# Reshaping a minibinder for a GatB/YqeY domain-containing protein

The starting design is a 79-residue minibinder whose two helices, joined by a loop, lie across a mostly helical face of a GatB/YqeY domain-containing protein. All structures and binding changes described here are computed predictions, with no measurement to confirm them.

Target: MTNIKERLDEDIRNTMRARNRERLETLRFLKSQIQLVEKNNLKELDDDGVTDVVAKQAKDRRESIEMFGQGGRDDLVAKEEAALAILQEYMPEQMDAKAIETLARQVIADVGATGASDRGKVMGRIMPQVRGKADGSQVNAVVSRLLESLG

Starting design: SDSDEEEEEIIEKYEAKVRVLLRQFDPGRKEMVEILKEKKTDPRSKKVFELLEALQKEIEKEMDELEDEELEELEALDQ

A model of the two together, with the target as the first chain:
């Protein structure tokens, strides 16, 4: 089975041959970020580590989409959305808000959480289960909201 | 093949150039994004948003130029 880094390298090569400039820019930005993390860690990333980098890049794109949308720049939103779609090719299927809430309710029940003071306990249990599938800030916001509703 | 190796060398050369470009611009971009995330009501937010947009356009311009150079080298290799 080809790992994500090998797939990315092949996709960059194919994209060069196809002369797809916008796709190439996105793939190269992603590869650059992977390489930066590897340099800082002095160690090559496995697929889990690569998935974390992709998720961070996707989060950055979503934040830009929100900011450009608030600024009325639909042209820039479209460019960021295209880049986000490319990044999603390298991610597992993402959890929507309903799936995150369902899991958070289950974890809260499983650990016996009763209020906001249990947030760290809940987050410690839920984050390994959502790795690569949901943004940690979004998960924290959902957990916090649910815990406040209990107390 | 020999042409695959030469192609790879060109690709790796331009990947390094992209890394340098991003290292130059990314800290400023991140700082502006943090300002916008933290304070939507800050009176400076409109100016910071305009600067972020200008920075992102400059990054795109520089990347387009690098890609043009890279494609020229790859096309020369096929000659």
């Amino acid at each position: 089975m080809t790992n994500i880094k090998e797939r990315l390298d092949e996709d960059i090569r194919n994209t060069m041959r196809a002369r797809n400039r916008e796709r190439l820019e996105t793939l190269r930005f992603l590869k650059s970020q992977i390489q930066l993390v590897e340099k800082n860690n002095l160690k090559e990333l496995d697929d889990d580590g690569v998935t974390d980098v992709v998720a961070k890049q996707a989060k950055d794109r979503r934040e830009s989409i929100e900011m450009f949308g608030q600024g009325g720049r639909d042209d820039l939103v479209a460019k960021e959305e295209a880049a986000l779609a490319i990044l999603q090719e390298y991610m597992p299927e993402q959890m929507d808000a309903k799936a995150i809430e369902t899991l958070a309710r289950q974890v809260i029940a499983d650990v016996g959480a009763t209020g906001a003071s249990d947030r760290g306990k809940v987050m410690g249990r839920i984050m390994p289960q959502v790795r690569g599938k949901a943004d940690g800030s979004q998960v924290n916001a959902v957990v916090s909201r649910l815990l406040e509703s209990l107390g | 093949s020999d042409s695959d190796e030469e192609e790879e060398e060109i690709i790796e050369k331009y990947e390094a150039k992209v890394r340098v470009l991003l290292r130059q611009f990314d800290p400023g971009r991140k700082e502006m994004v943090e300002i916008l995330k933290e304070k939507k009501t800050d009176p400076r937010s409109k100016k910071v948003f305009e600067l972020l947009e200008a920075l992102q356009k400059e990054i795109e311009k520089e990347m387009d130029e690098l890609e043009d150079e890279e494609l020229e080298e790859l096309e020369a290799l096929d000659q």

The binder's first helix rests against target Arg28, Phe29 and Met67. Its second runs from target Phe68 to Met16, forming salt bridges with Arg73, Lys79 and Arg21 along the way. Each step makes replacements in the working design, the best binder so far.

## Asp64→Ala

Problem: Binder Asp64 makes a backbone hydrogen bond with target Arg21 and sits near the like charge of target Glu25. Where does Asp64→Ala land relative to the working design?

Solution: On par, by prediction, so Asp stays. Alanine keeps the hydrogen bond and removes the charge pairing, which apparently costs little to begin with.

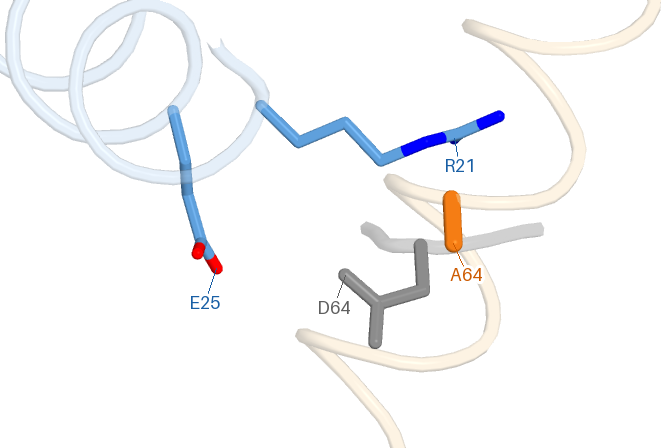
Asp64→Ala beside target Arg21 and Glu25, with the old side chain gray, the new one orange and target residues blue. These views use one predicted model apiece and draw its polar contacts as dashes; the discussion ignores those that don't recur across predictions.

## Asp64→Glu

Problem: Does Asp64→Glu, a longer acid beside the same two target residues, improve binding?

Solution: No; predicted binding is neither better nor worse, and Asp remains. Both the hydrogen bond and the like-charge pairing persist. A bond involving backbone may explain why this position is so tolerant.

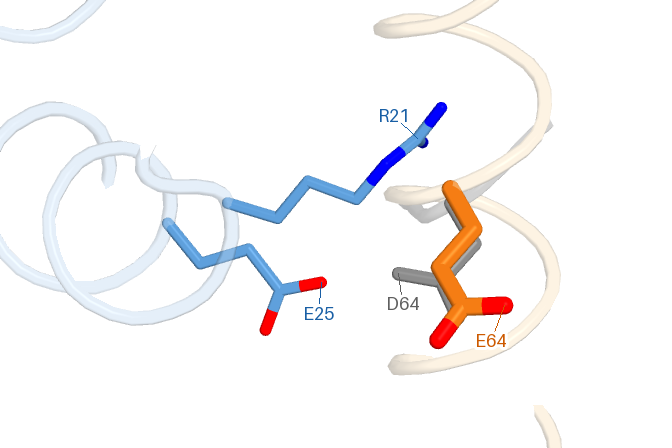
Asp64→Glu with target Arg21 and Glu25.

## Lys37→His

Problem: Binder Lys37 lies against target Glu63 and forms a salt bridge with it. Does Lys37→His make a weaker or stronger partner?

Solution: Neither, the model suggests, so Lys stays. Histidine keeps the contact but loses the bridge, which therefore seems dispensable.

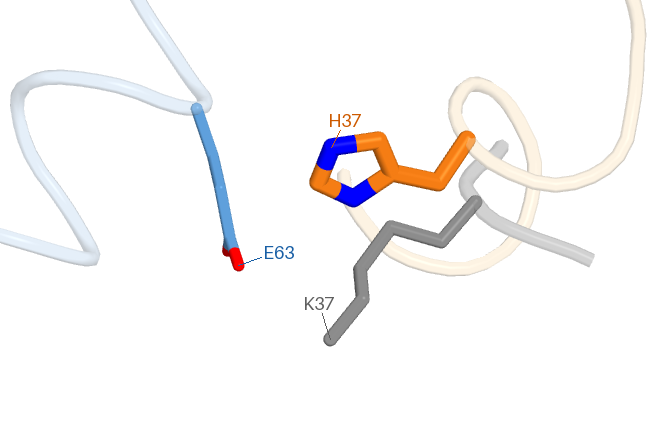
Lys37→His next to target Glu63.

## Lys40→Tyr

Problem: Binder Lys40, in the loop, only grazes target Gln70. How does Lys40→Tyr stack up against the working design?

Solution: Far behind it in predicted binding, and the replacement is dropped. The variant has no reliably modelled position on the target. A bulky ring might disturb the loop, but the slight original contact does not explain so large a loss.

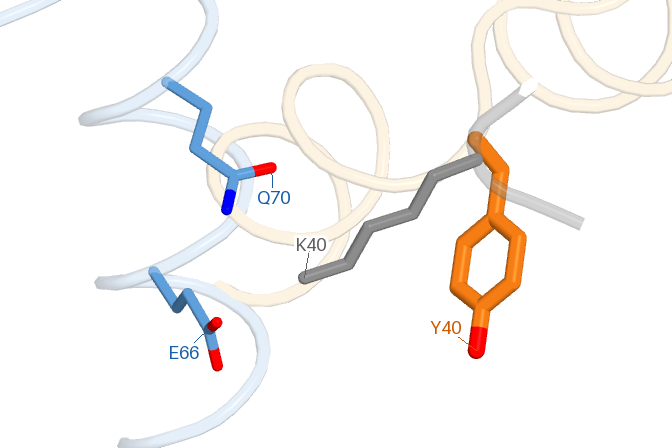
Lys40→Tyr laid onto the earlier design's pose, near target Glu66 and Gln70.

## Glu67→Met

Problem: Binder Glu67, on the second helix, touches target Leu24 and the similarly charged Glu25. Should Glu67→Met go forward to improve affinity?

Solution: It is optional, as predicted binding is unaffected; Glu is retained. Methionine meets target Arg21 and Leu24 without the repulsion, but binder Asp64 loses its hydrogen bond, perhaps offsetting any gain.

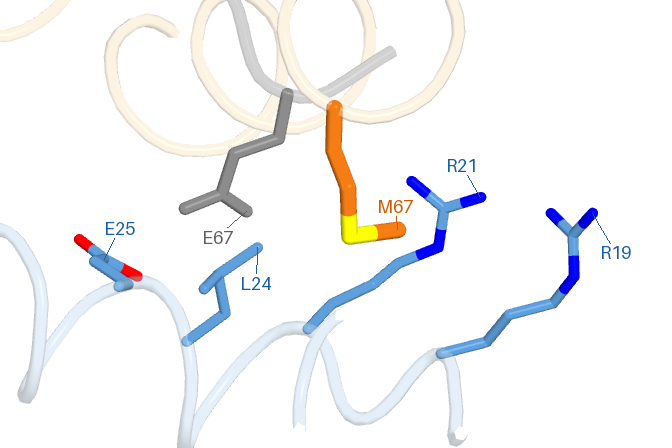
Glu67→Met among target Arg19, Arg21, Leu24 and Glu25.

## Glu53→Asp

Problem: Binder Glu53, on the second helix, pairs with target Arg73 and leans on target Leu76. Does Glu53→Asp make a better or a worse binder?

Solution: A better binder, by prediction, and Asp53 enters the working design. It keeps the salt bridge while giving up the Leu76 contact, and some packing elsewhere also goes. A shorter acid may hold the arginine with less flexibility to lose, though the contacts alone do not account for the gain.

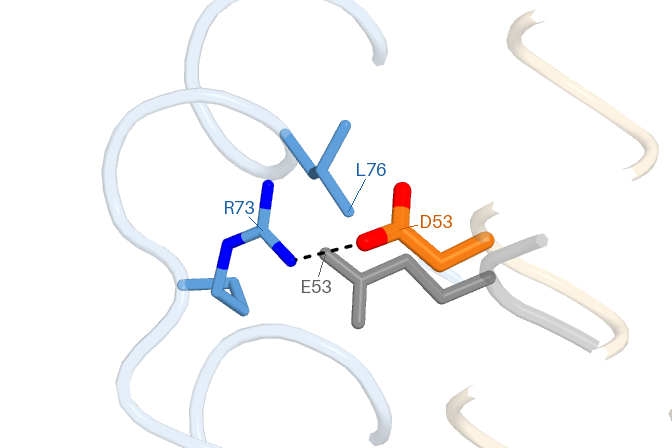
Glu53→Asp with target Arg73 and Leu76.

## Glu15→Ser and Ala16→Glu

Problem: On the first helix, binder Glu15 lies against target Arg28 and Lys31, forming a salt bridge with the lysine, while binder Ala16 has no steady contact. Where do Glu15→Ser and Ala16→Glu together land?

Solution: Above the working design in predicted binding, so both are carried forward. Ser15 leaves Lys31 and hydrogen-bonds to Arg28; Glu16 makes no lasting contact. A small hydroxyl may suit the space beside the arginine, but neither replacement can be credited alone.

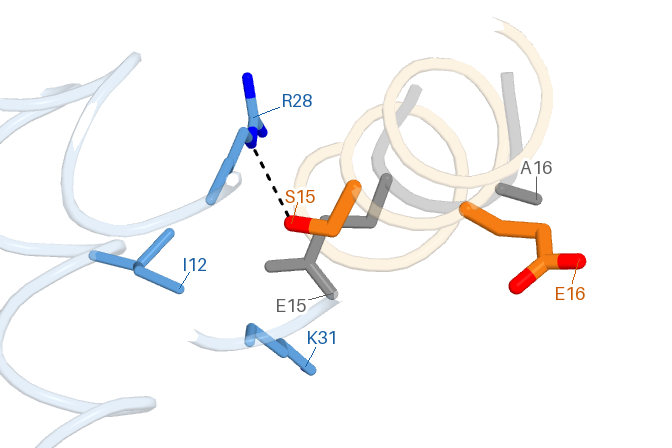
Glu15→Ser and Ala16→Glu, with target Ile12, Arg28 and Lys31.

## Phe49→Thr

Problem: Binder Phe49, on the second helix, covers target Met67, Phe68, Gly71 and Arg73. Is Phe49→Thr an improvement?

Solution: No, but neither is it a predicted regression; Phe stays. Threonine reaches only Phe68, while binder Asp53 picks up target Leu76. The ring's wider coverage appears unnecessary.

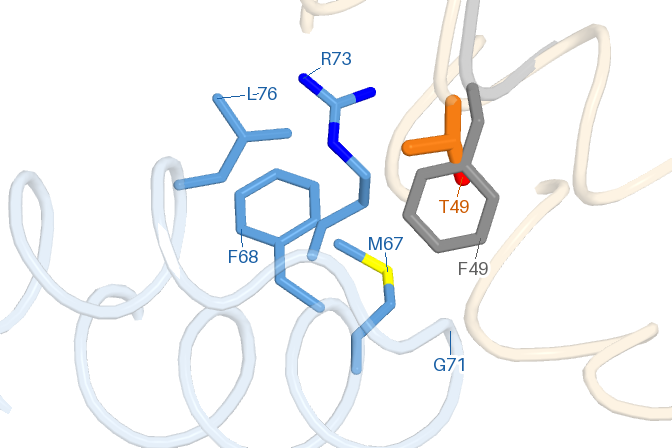
Phe49→Thr facing target Met67, Phe68, Gly71, Arg73 and Leu76.

## Arg23→Phe

Problem: Binder Arg23, on the first helix, sits close to another positive charge, target Lys39. Is the Arg23→Phe variant a weaker or stronger partner?

Solution: Stronger, the prediction says, and Phe23 joins the working design. The ring just brushes target Ser32, so relief of repulsion is a likelier cause than its own packing. Nearby contacts also shift: binder Leu22 gains target Arg28, and binder Arg29 forms a salt bridge with target Asp60.

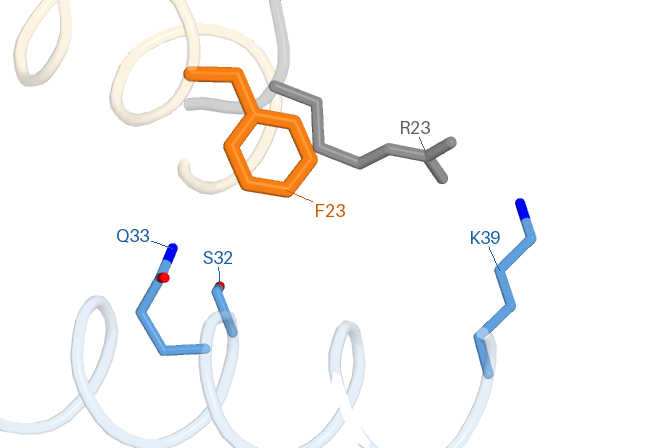
Arg23→Phe near target Ser32, Gln33 and Lys39.

## Glu67→Trp

Problem: Binder Glu67 now rests on target Arg21 and Leu24. How does Glu67→Trp compare with the working design?

Solution: Roughly level in predicted binding, so it is set aside. Tryptophan extends to target Met16 and Arg19 as well, but the hydrogen bond from binder Asp64 disappears, as it did with methionine. Gains and losses may cancel.

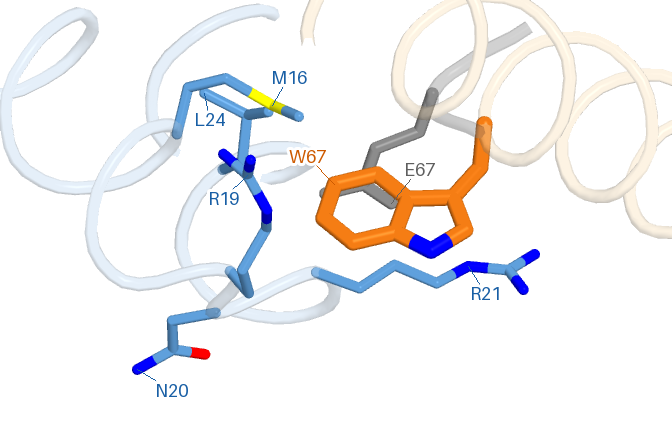
Glu67→Trp against target Met16, Arg19, Arg21 and Leu24.

## Arg19→Lys and Glu67→Met

Problem: Binder Arg19, on the first helix, touches target Ser32, and binder Glu67 touches target Arg21 and Leu24. Should Arg19→Lys with Glu67→Met go forward?

Solution: There is no need, since computed binding is essentially unchanged; neither is kept. Lys19 preserves the charge and the Ser32 contact, while Met67 adds target Glu25. Extra nonpolar contact at position 67 again seems to bring little.

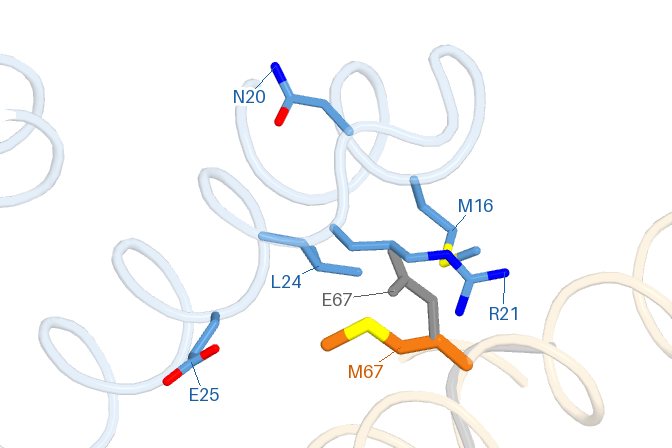
Glu67→Met with target Met16, Arg21, Leu24 and Glu25.

## Asp2→Leu

Problem: Binder Asp2, at the start of the first helix, has no steady target contact. Does Asp2→Leu make a better or a worse binder?

Solution: Neither; predicted binding stays comparable, and Asp remains. Leucine finds no partner either, probably because this tip lies away from the interface.

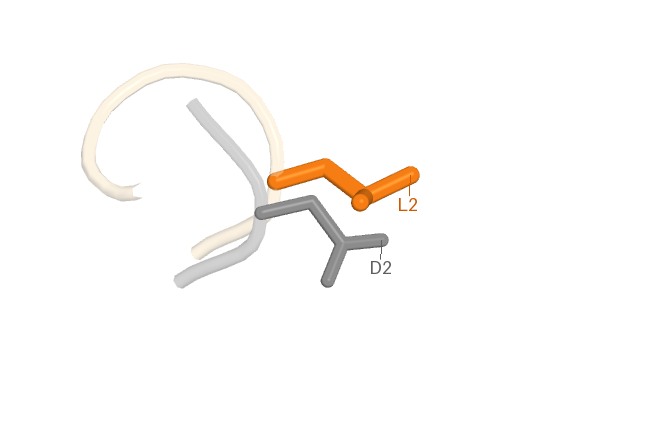
Asp2→Leu, with no target residue close enough to draw.

## Val18→Asn

Problem: Binder Val18, on the first helix, sits against target Arg28. Where does Val18→Asn land?

Solution: On par in the prediction, so Val stays. Asparagine keeps the contact, suggesting that a compact polar side chain serves about as well as a nonpolar one here.

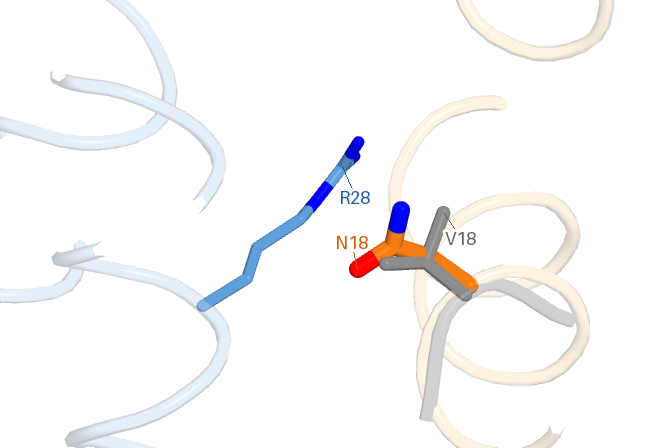
Val18→Asn beside target Arg28.

## Glu6→Leu and Leu71→Gln

Problem: Binder Glu6 has no steady contact, while binder Leu71, late in the second helix, touches target Met16 and Arg19. Do Glu6→Leu and Leu71→Gln improve binding?

Solution: No; predicted binding holds level, and neither is adopted. Leu6 stays clear of the target. Gln71 keeps both contacts and hydrogen-bonds to Arg19 and the Met16 backbone, but binder Asp64 loses its hydrogen bond. The new bonds may merely replace bonds glutamine would make with water.

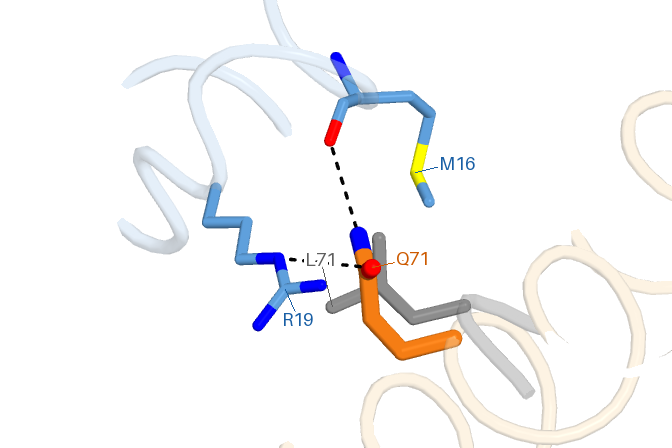
Leu71→Gln with target Met16 and Arg19.

## Leu22→Lys and Asp53→Glu

Problem: Binder Leu22 nestles against target Arg28 and Phe29, and binder Asp53 pairs with target Arg73. Do Leu22→Lys and Asp53→Glu yield a weaker or stronger partner?

Solution: Weaker, by prediction, so both are discarded. Lys22 keeps Phe29 but loses Arg28, whose positive charge may repel it. Glu53 retains its salt bridge but approaches the like charge of target Asp75. It also undoes an earlier gain, so it plausibly contributes, though this step cannot separate the two replacements.

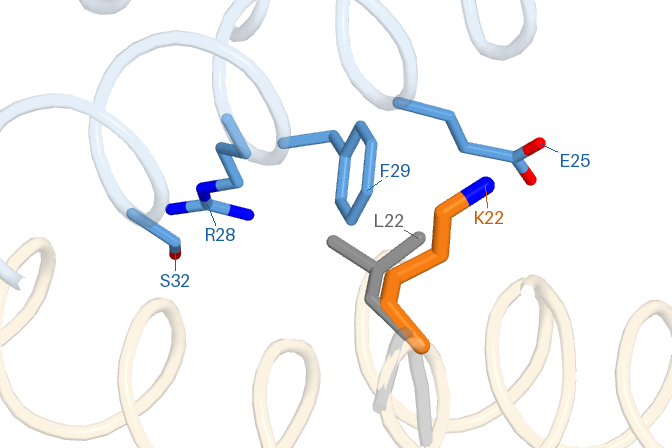
Leu22→Lys among target Glu25, Arg28, Phe29 and Ser32.

## Ile11→Ser and Tyr14→Phe

Problem: On the first helix, binder Ile11 touches target Arg13 and makes a backbone hydrogen bond with target Arg28, which binder Tyr14 only skims. How do Ile11→Ser and Tyr14→Phe stack up?

Solution: Roughly level, as modelled, so the working design stands. Ser11 preserves both interactions, probably helped by the bond's reliance on backbone, and Phe14 remains marginal.

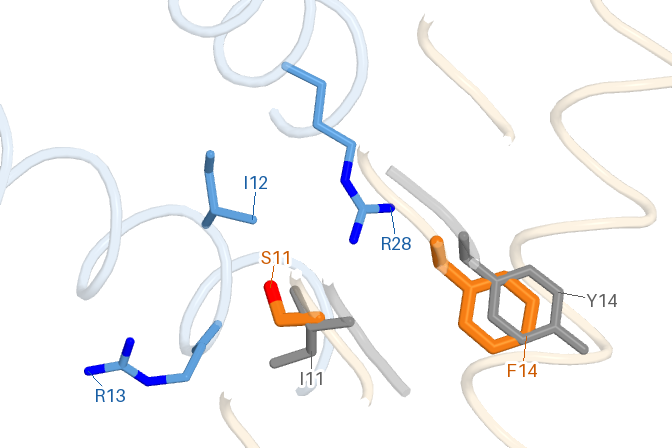
Ile11→Ser and Tyr14→Phe near target Ile12, Arg13 and Arg28.

## The final design

The best design carries Glu15→Ser, Ala16→Glu, Arg23→Phe and Glu53→Asp. It is predicted to bind far better than the starting design, with a confidently modelled interface.

Final sequence: SDSDEEEEEIIEKYSEKVRVLLFQFDPGRKEMVEILKEKKTDPRSKKVFELLDALQKEIEKEMDELEDEELEELEALDQ

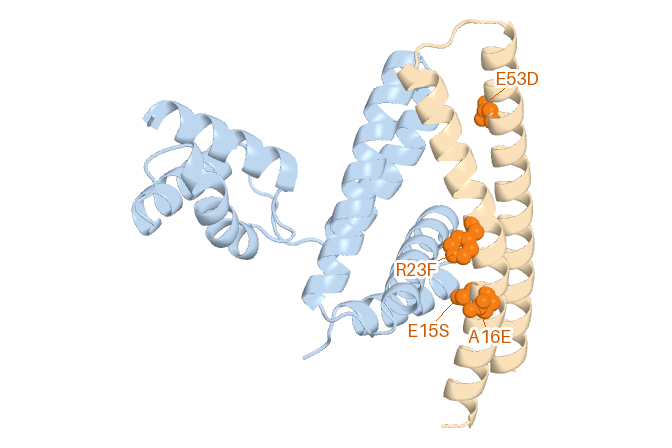
The whole final complex, with the target pale blue, the binder pale orange and the changed side chains as orange spheres.

## What this target wants

The predictions favor acidic side chains facing the target's many positive charges. Binder Glu7, Glu8, Asp53, Glu60, Asp68, Glu70 and Glu75 pair with target Arg17, Arg13, Arg73, Lys79, Arg21, Arg28 and Arg19, respectively. Of these positions only 53 is varied, and there the shorter acid is preferred.

Nonpolar contact comes from binder Leu22 on target Phe29, and from binder Met32, Val33 and Leu36 around target Met67 and Phe68. Binder Arg29 bridges to target Asp60 and Glu80. The models also favor Ser15, together with Glu16, near target Arg28, and an uncharged Phe23 in place of arginine near target Lys39.

Binder positions 18, 37, 49, 64 and 67 tolerate the alternatives tried, with no predicted gain even when contacts increase. The predictions argue against tyrosine at loop position 40 and against combining Lys22 with Glu53.